Interviewer: Which surface of the target does this binder cover?

Designer: The target is a bacterial response regulator receiver domain-containing protein. Our 65-residue minibinder lies along a helix bearing hydrophobic and acidic side chains, and reaches neighbouring loops and the C-terminal tail. The structures and binding effects, however plausible, are predictions rather than measurements.

Interviewer: The target sequence is: MSKTSFIAIVDDDEMIGEATTELVEAFGLDARTFASAEAFLGSGCVPQTSCLIADMQMPGLSGLQLHCTLIKSGHRIPVIFITAFPDERVRKRALKAGATCYLNKPFDPMALLDCIRSAIGPWEGGPDV

The starting binder is: SRRLTRRELARILRAARKLYRAFAAQEARLTIAAYGTEGEEDLTRRVNRRSDRDDEAFARRIRAQ

Co-folded model of the target and the binder:
């Protein structure tokens, strides 16, 4: 039974969160959307999260602050950052801190798929292309 | 992993179209937010500089606890 994992999507933009969830589900994975870092942290879902897709800039805790909080709490969840405000210095810092990927909005759906594969490895029914 | 079925591809493409619409809506809001600056590149620099300061301060507070 493989019910211990899903992809968490944290983005304060409701339309982006919903659409990203639908895309991840179309890749053959379970996904759940959270409107804030605080909502995710308070959800009880952290132990079941196999990968986190997080917006970098959000009200409250930023994506990077969310990642830092998870590390301090002992959770080693792969993180894929997305951002409307790409910056090479921020990208390098995020990757040095252990992020799997840093994607600019708008991102290519196949680039997100590649990042998820890097984070969690292959899964049943996952696309090759 | 395997090659996509026609249904799987259609589902991915439908989700991708919805996502690009959401991106376009967000981009329109960013264009408005850039009004009164030297453009989206300037707004991006300001946002990232502020975020960097906030994230560094946060990391220091977390380490001190």
């Amino acid at each position: 039974m493989s019910k211990t994992s899903f992809i968490a999507i944290v983005d304060d933009d409701e339309m982006i969160g919903e659409a990203t969830t639908e895309l991840v589900e179309a890749f053959g994975l379970d996904a759940r959307t959270f409107a804030s870092a605080e909502a995710f942290l308070g959800s009880g879902c952290v132990p079941q999260t196999s990968c986190l897709i997080a917006d970098m800039q959000m009200p409250g805790l930023s994506g990077l602050q969310l990642h830092c909080t998870l590390i301090k709490s002992g959770h080693r969840i792969p993180v894929i950052f997305i951002t409307a405000f790409p910056d090479e210095r921020v990208r390098k810092r995020a990757l040095k801190a252990g992020a799997t990927c840093y994607l600019n909005k708008p991102f290519d759906p196949m680039a997100l798929l590649d990042c998820i594969r890097s984070a969690i490895g292959p899964w049943e029914g996952g696309p090759d292309v | 992993s395997r090659r996509l079925t026609r249904r799987e591809l259609a589902r991915i493409l439908r989700a991708a179209r919805k996502l690009y619409r959401a991106f376009a809506a967000q981009e329109a809001r960013l264009t408005i937010a850039a009004y009164g600056t030297e453009g989206e590149e300037d707004l991006t620099r300001r946002v990232n500089r502020r975020s960097d300061r906030d994230d560094e301060a946060f990391a220091r507070r977390i380490r001190a606890q």

Each design is compared with the parent sequence, the best so far. What are the binder mutations Phe23 to Met and Ala28 to Ile likely to do?

Designer: Both sit in the first helix. Phe23 touches target Ile16, Lys105, Pro106 and Phe107; Ala28 has no stable contact. Predicted binding improves greatly, so both carry forward. Met23 keeps target Pro106 and Phe107, and the binder shifts, bringing its Phe58 onto target Pro109 and Met110 and its Arg61 into a salt bridge with target Asp108. Flexible methionine may permit that resettling, though neither mutation is tested alone.

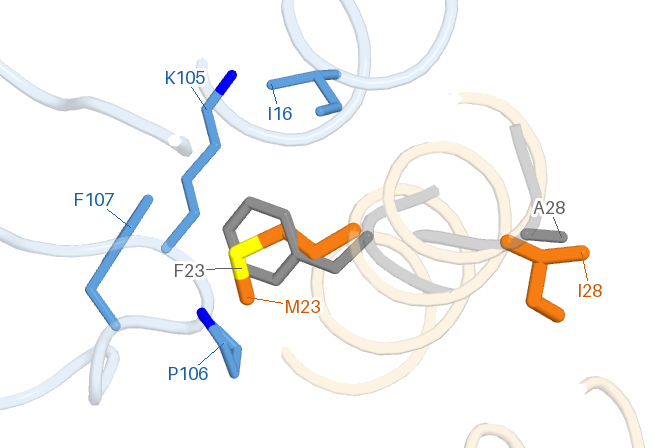
Phe23 to Met and Ala28 to Ile, with old side chains gray, new ones orange, and target Ile16, Lys105, Pro106 and Phe107 blue. Throughout, dashed lines are the polar contacts of just the one model drawn; a bond that most other predictions lack is treated as absent in the text.

Interviewer: What verdict would you give Arg6 to Glu with Gln26 to Ser?

Designer: Arg6 has no lasting contact, while Gln26 hydrogen-bonds to target Asp13 and Lys105. Favourable: modelled binding rises, and this becomes the parent sequence. Glu6 stays unengaged and Ser26 only grazes target Asp13 and Ile16, so the contacts don't explain the gain.

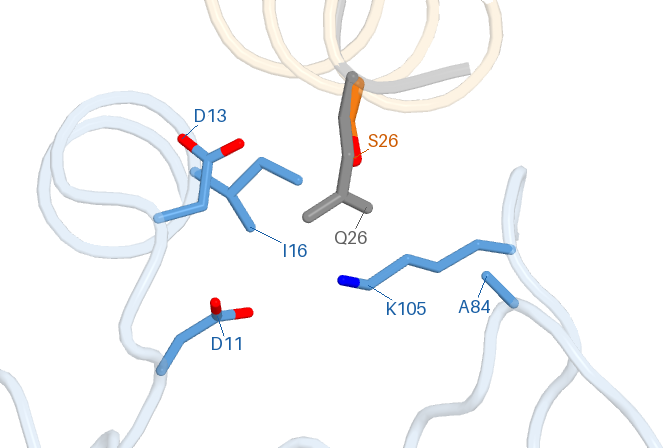
Gln26 to Ser near target Asp13, Ile16 and Lys105.

Interviewer: A colleague asks whether Arg2 to Leu, Leu19 to Tyr, Ala22 to Lys and Glu27 to Tyr weaken or strengthen binding. Your opinion?

Designer: On the target, Arg2 hydrogen-bonds to Gly125, Leu19 touches Ala19 and Phe107, Ala22 meets Met15 and Ile16, and Glu27 brushes Pro106. Predicted binding is far weaker, with no reliable placement. Larger side chains at binder positions 19 and 22 may crowd the interface.

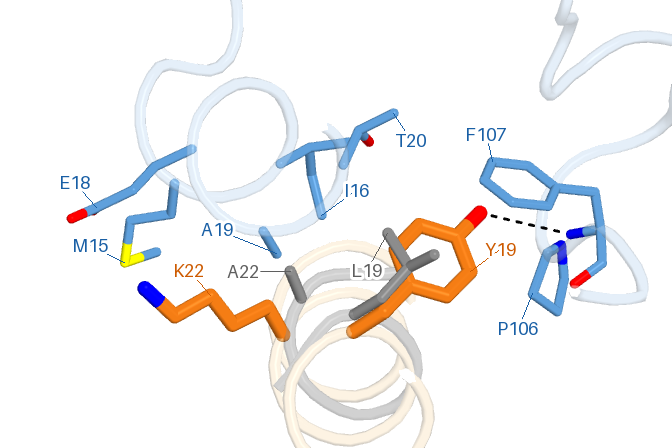
Leu19 to Tyr and Ala22 to Lys near target Met15, Ile16, Ala19 and Phe107.

Interviewer: How does Tyr20 to Leu with Glu41 to Pro stack up?

Designer: Tyr20 rests on target Pro109; Glu41 has no steady partner. The prediction puts it far behind. Leu20 still reaches that proline, so I suspect Pro41 disrupts the binder's second helix.

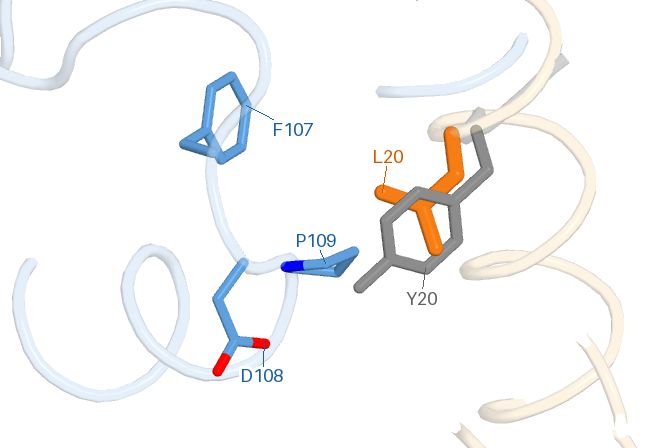
Tyr20 to Leu near target Phe107, Asp108 and Pro109.

Interviewer: What are Ile12 to Arg and Phe58 to Tyr likely to do?

Designer: Ile12 lies against target Ala26 and Phe27, and Phe58 against target Pro109 and Met110. Expected binding drops sharply. Arg12 adds hydrogen bonds to the target backbone, but Tyr58 trades target Met110 for Asp108. These hydrophobic patches may accommodate polar groups poorly.

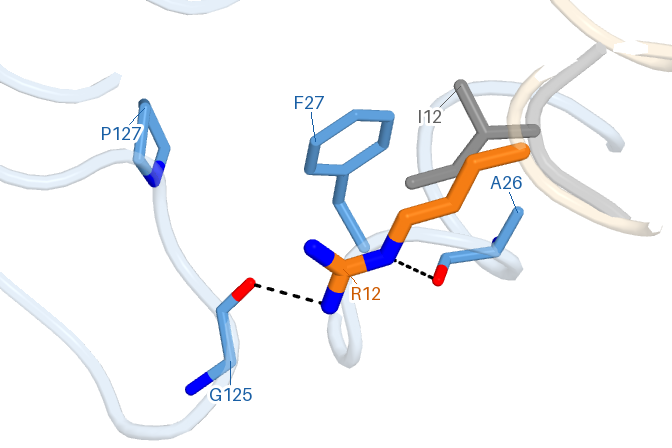
Ile12 to Arg near target Ala26, Phe27 and Gly125.

Interviewer: Your verdict on Ala16 to Gly with Lys18 to His?

Designer: Ala16 skims target Leu23 and Pro109; Lys18 forms salt bridges with target Glu18 and Glu22. Strongly unfavourable, by prediction. His18 loses both bridges, and glycine may loosen the helix, so either could contribute.

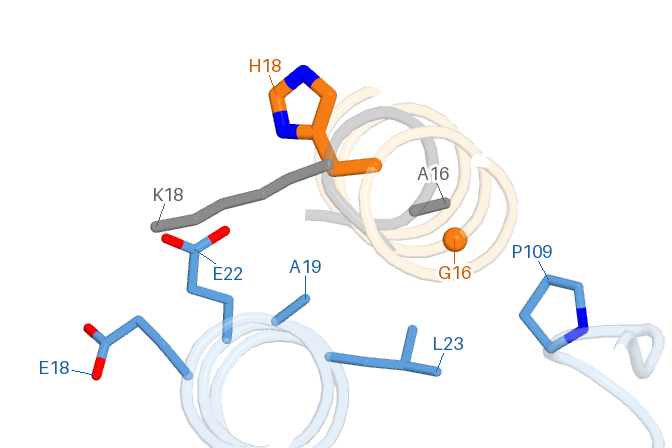
Lys18 to His and Ala16 to Gly near target Glu18, Glu22, Leu23 and Pro109.

Interviewer: What should I tell my colleague about Arg2 to Tyr, Ala16 to Val, Ser26 to Met and Phe58 to Tyr?

Designer: Arg2 holds target Gly125, Phe58 covers target Pro109 and Met110, and the other two make glancing contacts. This design is predicted to bind much more poorly. Tyr2 gains a broad patch including target Leu113 and Asp114, but Tyr58 again loses target Met110, and binder Met23 leaves target Phe107. Those losses may outweigh the gains.

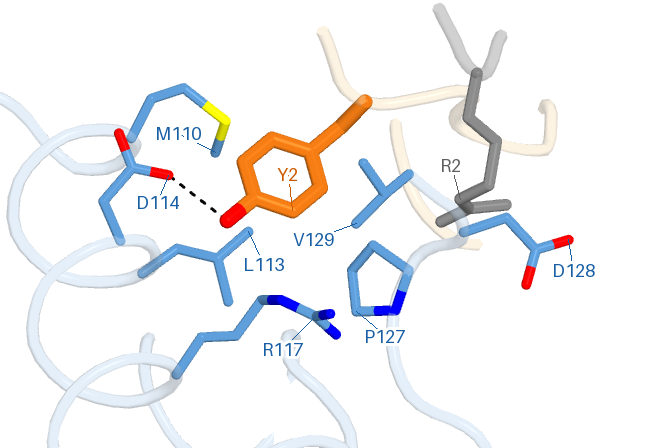
Arg2 to Tyr near target Leu113, Asp114 and Arg117, with the old binder laid onto the new pose.

Interviewer: How do Leu4 to Tyr, Tyr20 to Leu, Ala64 to Lys and Gln65 to Met compare?

Designer: Leu4 touches target Pro127, Tyr20 target Pro109, and Gln65 just reaches target Asp128; Ala64 has no regular partner. The design comes out ahead in predicted binding and becomes the parent sequence. Tyr4 meets target Phe27 and hydrogen-bonds to the backbone of target Gly125 and Gly126. Met65 covers target Met110 and Pro127, and binder Arg3 pairs with target Asp128. Better anchoring at both ends may explain it. Leu20 is tolerated here, which points to Pro41 in the earlier loss.

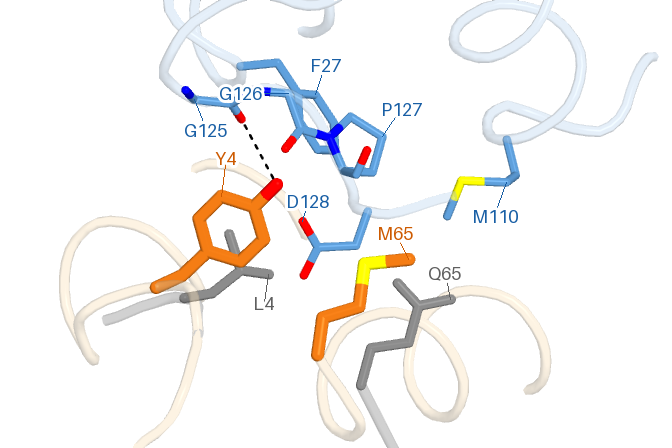
Leu4 to Tyr and Gln65 to Met near target Phe27, Met110 and Gly125 through Asp128.

Interviewer: What should Arg11 to His and Ala16 to Leu do?

Designer: Arg11 leans on target Ala26, and Ala16 skims target Leu23 and Pro109. They greatly diminish computed binding. His11 keeps its contact and Leu16 presses on target Pro109, while binder Met65 loses target Met110. Leucine may be too bulky, but the contacts hardly explain so large a drop.

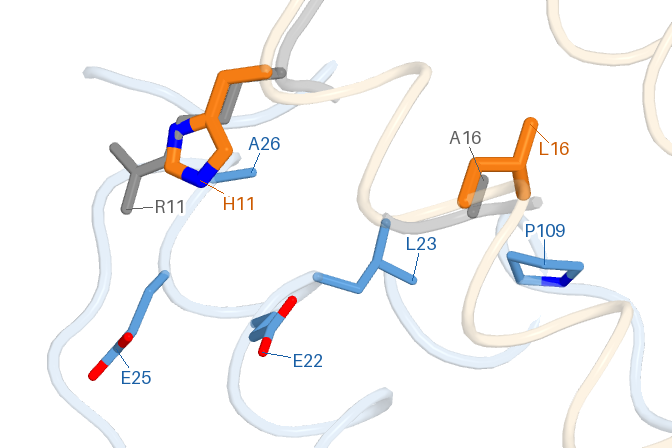
Arg11 to His and Ala16 to Leu near target Leu23, Ala26 and Pro109.

Interviewer: Your verdict on Arg3 to Lys, Met23 to Gln, Arg29 to Ser and Arg61 to His?

Designer: Arg3 and Arg29 pair with target Asp128 and Asp13 respectively. Met23 sits by target Ile16 and Phe107, and Arg61 on target Met110. Very unfavourable; predicted binding falls. The pose moves and both salt bridges vanish. New hydrogen bonds from Gln23 and His61 apparently cannot compensate.

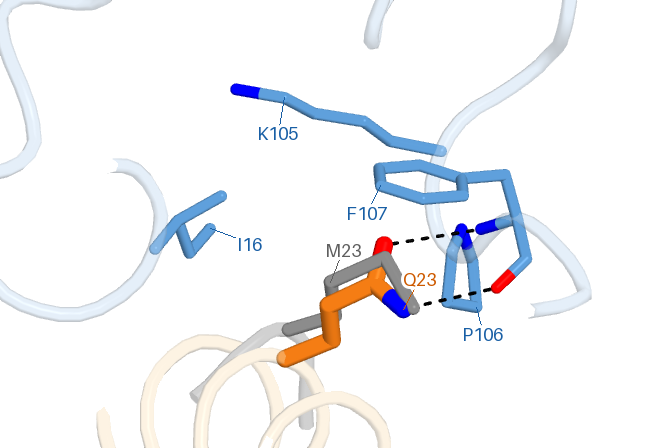
Met23 to Gln near target Ile16, Lys105, Pro106 and Phe107.

Interviewer: My colleague wonders about Leu30 to Met with Arg50 to Glu. Poorer, stronger or comparable?

Designer: Leu30 contacts target Phe85, and Arg50 brushes target Pro106. Modelled binding is poorer. Met30 adds target Ala84, while Glu50 makes no lasting contact. Extra negative charge may be unwelcome near this acidic target, but the cause is unclear.

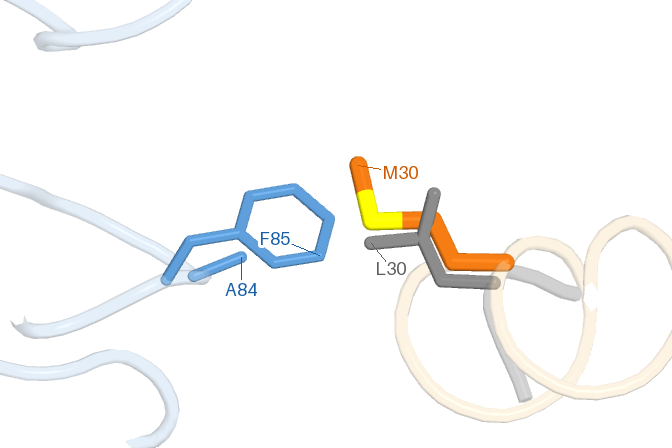
Leu30 to Met near target Ala84 and Phe85.

Interviewer: How do Arg3 to Phe, Ala15 to Gly, Glu27 to Tyr and Arg61 to Ser stack up?

Designer: On the target, Arg3 holds Gly126 and Asp128, Ala15 nestles against Glu22 and Leu23, Glu27 grazes Pro106, and Arg61 touches Met110. Far behind in the prediction, and no convincing pose emerges. Losing a salt bridge while making the helix more flexible could be responsible.

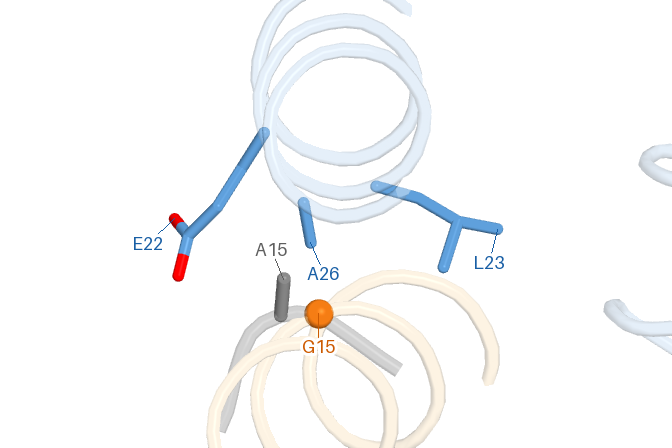
Ala15 to Gly near target Glu22, Leu23 and Ala26.

Interviewer: What are Tyr4 to Phe and Arg61 to Glu likely to do?

Designer: Tyr4 engages target Phe27, Gly125 and Gly126; Arg61 touches target Met110. Expected binding falls steeply. The binder shifts, Phe4 keeps hydrophobic contacts without the hydrogen bonds, and Glu61 disengages. The missing hydroxyl and the reversed charge are both plausible causes.

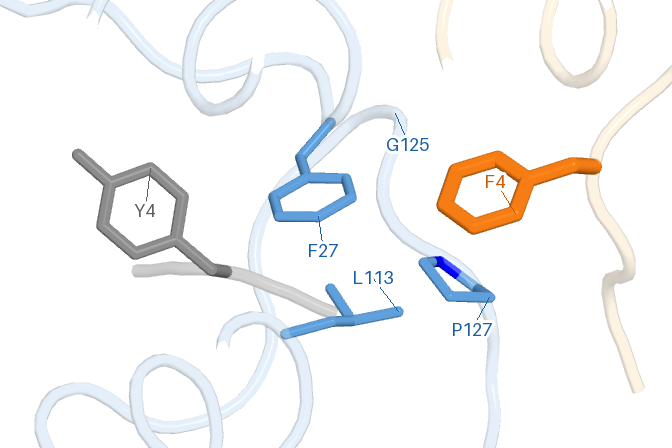
Tyr4 to Phe near target Phe27, Leu113, Gly125 and Pro127, with the old binder laid onto the new pose.

Interviewer: What verdict for Ala16 to Val with Leu20 to Tyr?

Designer: Both original residues adjoin target Pro109, Ala16 only lightly. Neutral: predicted binding is about flat, and the parent sequence stays. Both replacements touch that proline, suggesting some latitude here.

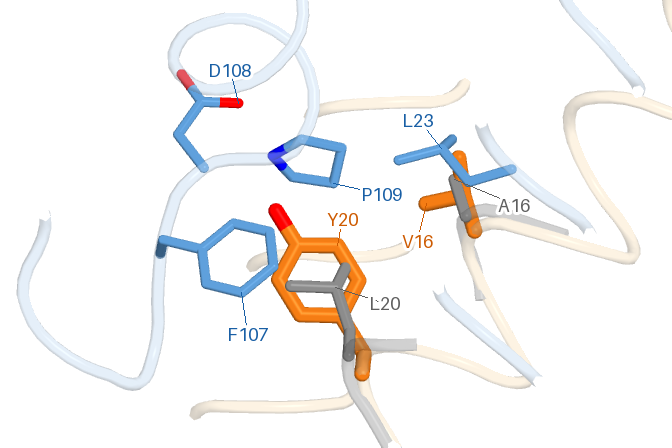
Leu20 to Tyr and Ala16 to Val near target Leu23, Phe107 and Pro109.

Interviewer: What would you tell my colleague about Arg11 to Val, Leu19 to Pro, Leu20 to Phe and Glu27 to Asp?

Designer: On the target, Arg11 meets Ala26, Leu19 meets Ala19 and Phe107, Leu20 meets Pro109, and Glu27 skims Pro106. Computed binding is far poorer, without a dependable pose. Proline probably distorts the main binding helix, though the other mutations may contribute.

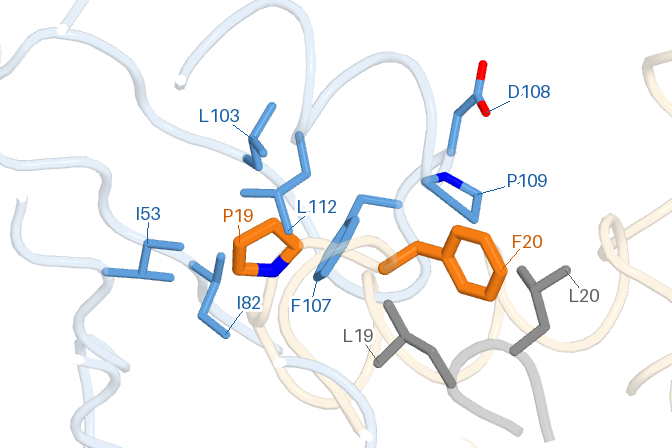
Leu19 to Pro and Leu20 to Phe near target Phe107 and Pro109, with the variant laid onto the earlier design's pose.

Interviewer: How does Tyr4 to Leu with Lys18 to His compare?

Designer: Tyr4 links target Phe27 and the tail, while Lys18 bridges target Glu18 and Glu22. Predicted binding is behind the parent sequence's. Leu4 touches only target Pro127, and His18 hydrogen-bonds to target Glu22. Lost salt bridges, including binder Arg3's, and lost tail hydrogen bonds probably account for it.

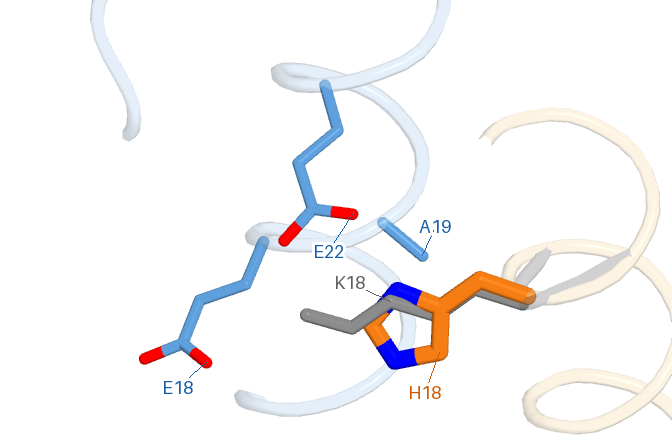
Lys18 to His near target Glu18, Ala19 and Glu22.

Interviewer: Which design ranks highest overall?

Designer: The one carrying Tyr4, Glu6, Leu20, Met23, Ser26, Ile28, Lys64 and Met65. It is predicted to bind far better than the start, with a confidently modelled interface.

Its sequence is: SRRYTERELARILRAARKLLRAMAASEIRLTIAAYGTEGEEDLTRRVNRRSDRDDEAFARRIRKM

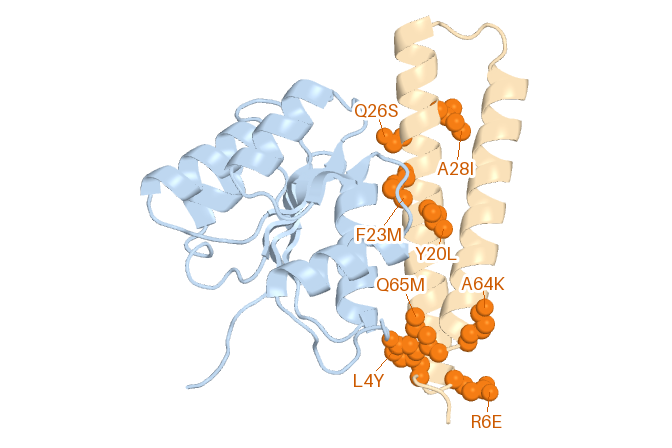
The whole final complex, target pale blue and binder pale orange, with side chains that differ from the start as orange spheres.

Interviewer: What does this target want from a binder?

Designer: The predictions favour a hydrophobic binder face of Ile12, Leu19, Met23 and Leu30, with small alanines at 15 and 22 against the target helix. Binder position 20 appears to accept leucine or tyrosine. Binder Phe58, Ile62 and Met65 together cover the patch around target Phe27 and Met110, while binder Tyr4 supplies a ring and hydrogen bonds to the tail. Positive side chains at binder positions 3, 18 and 29 meet the target's acids, and Arg61 seems worth keeping.

Because the mutations come in groups, individual roles remain inferences. Still, the predictions favour avoiding proline or glycine within the helices, bulk at tight contacts, polar replacements on hydrophobic patches, and the loss of those salt bridges.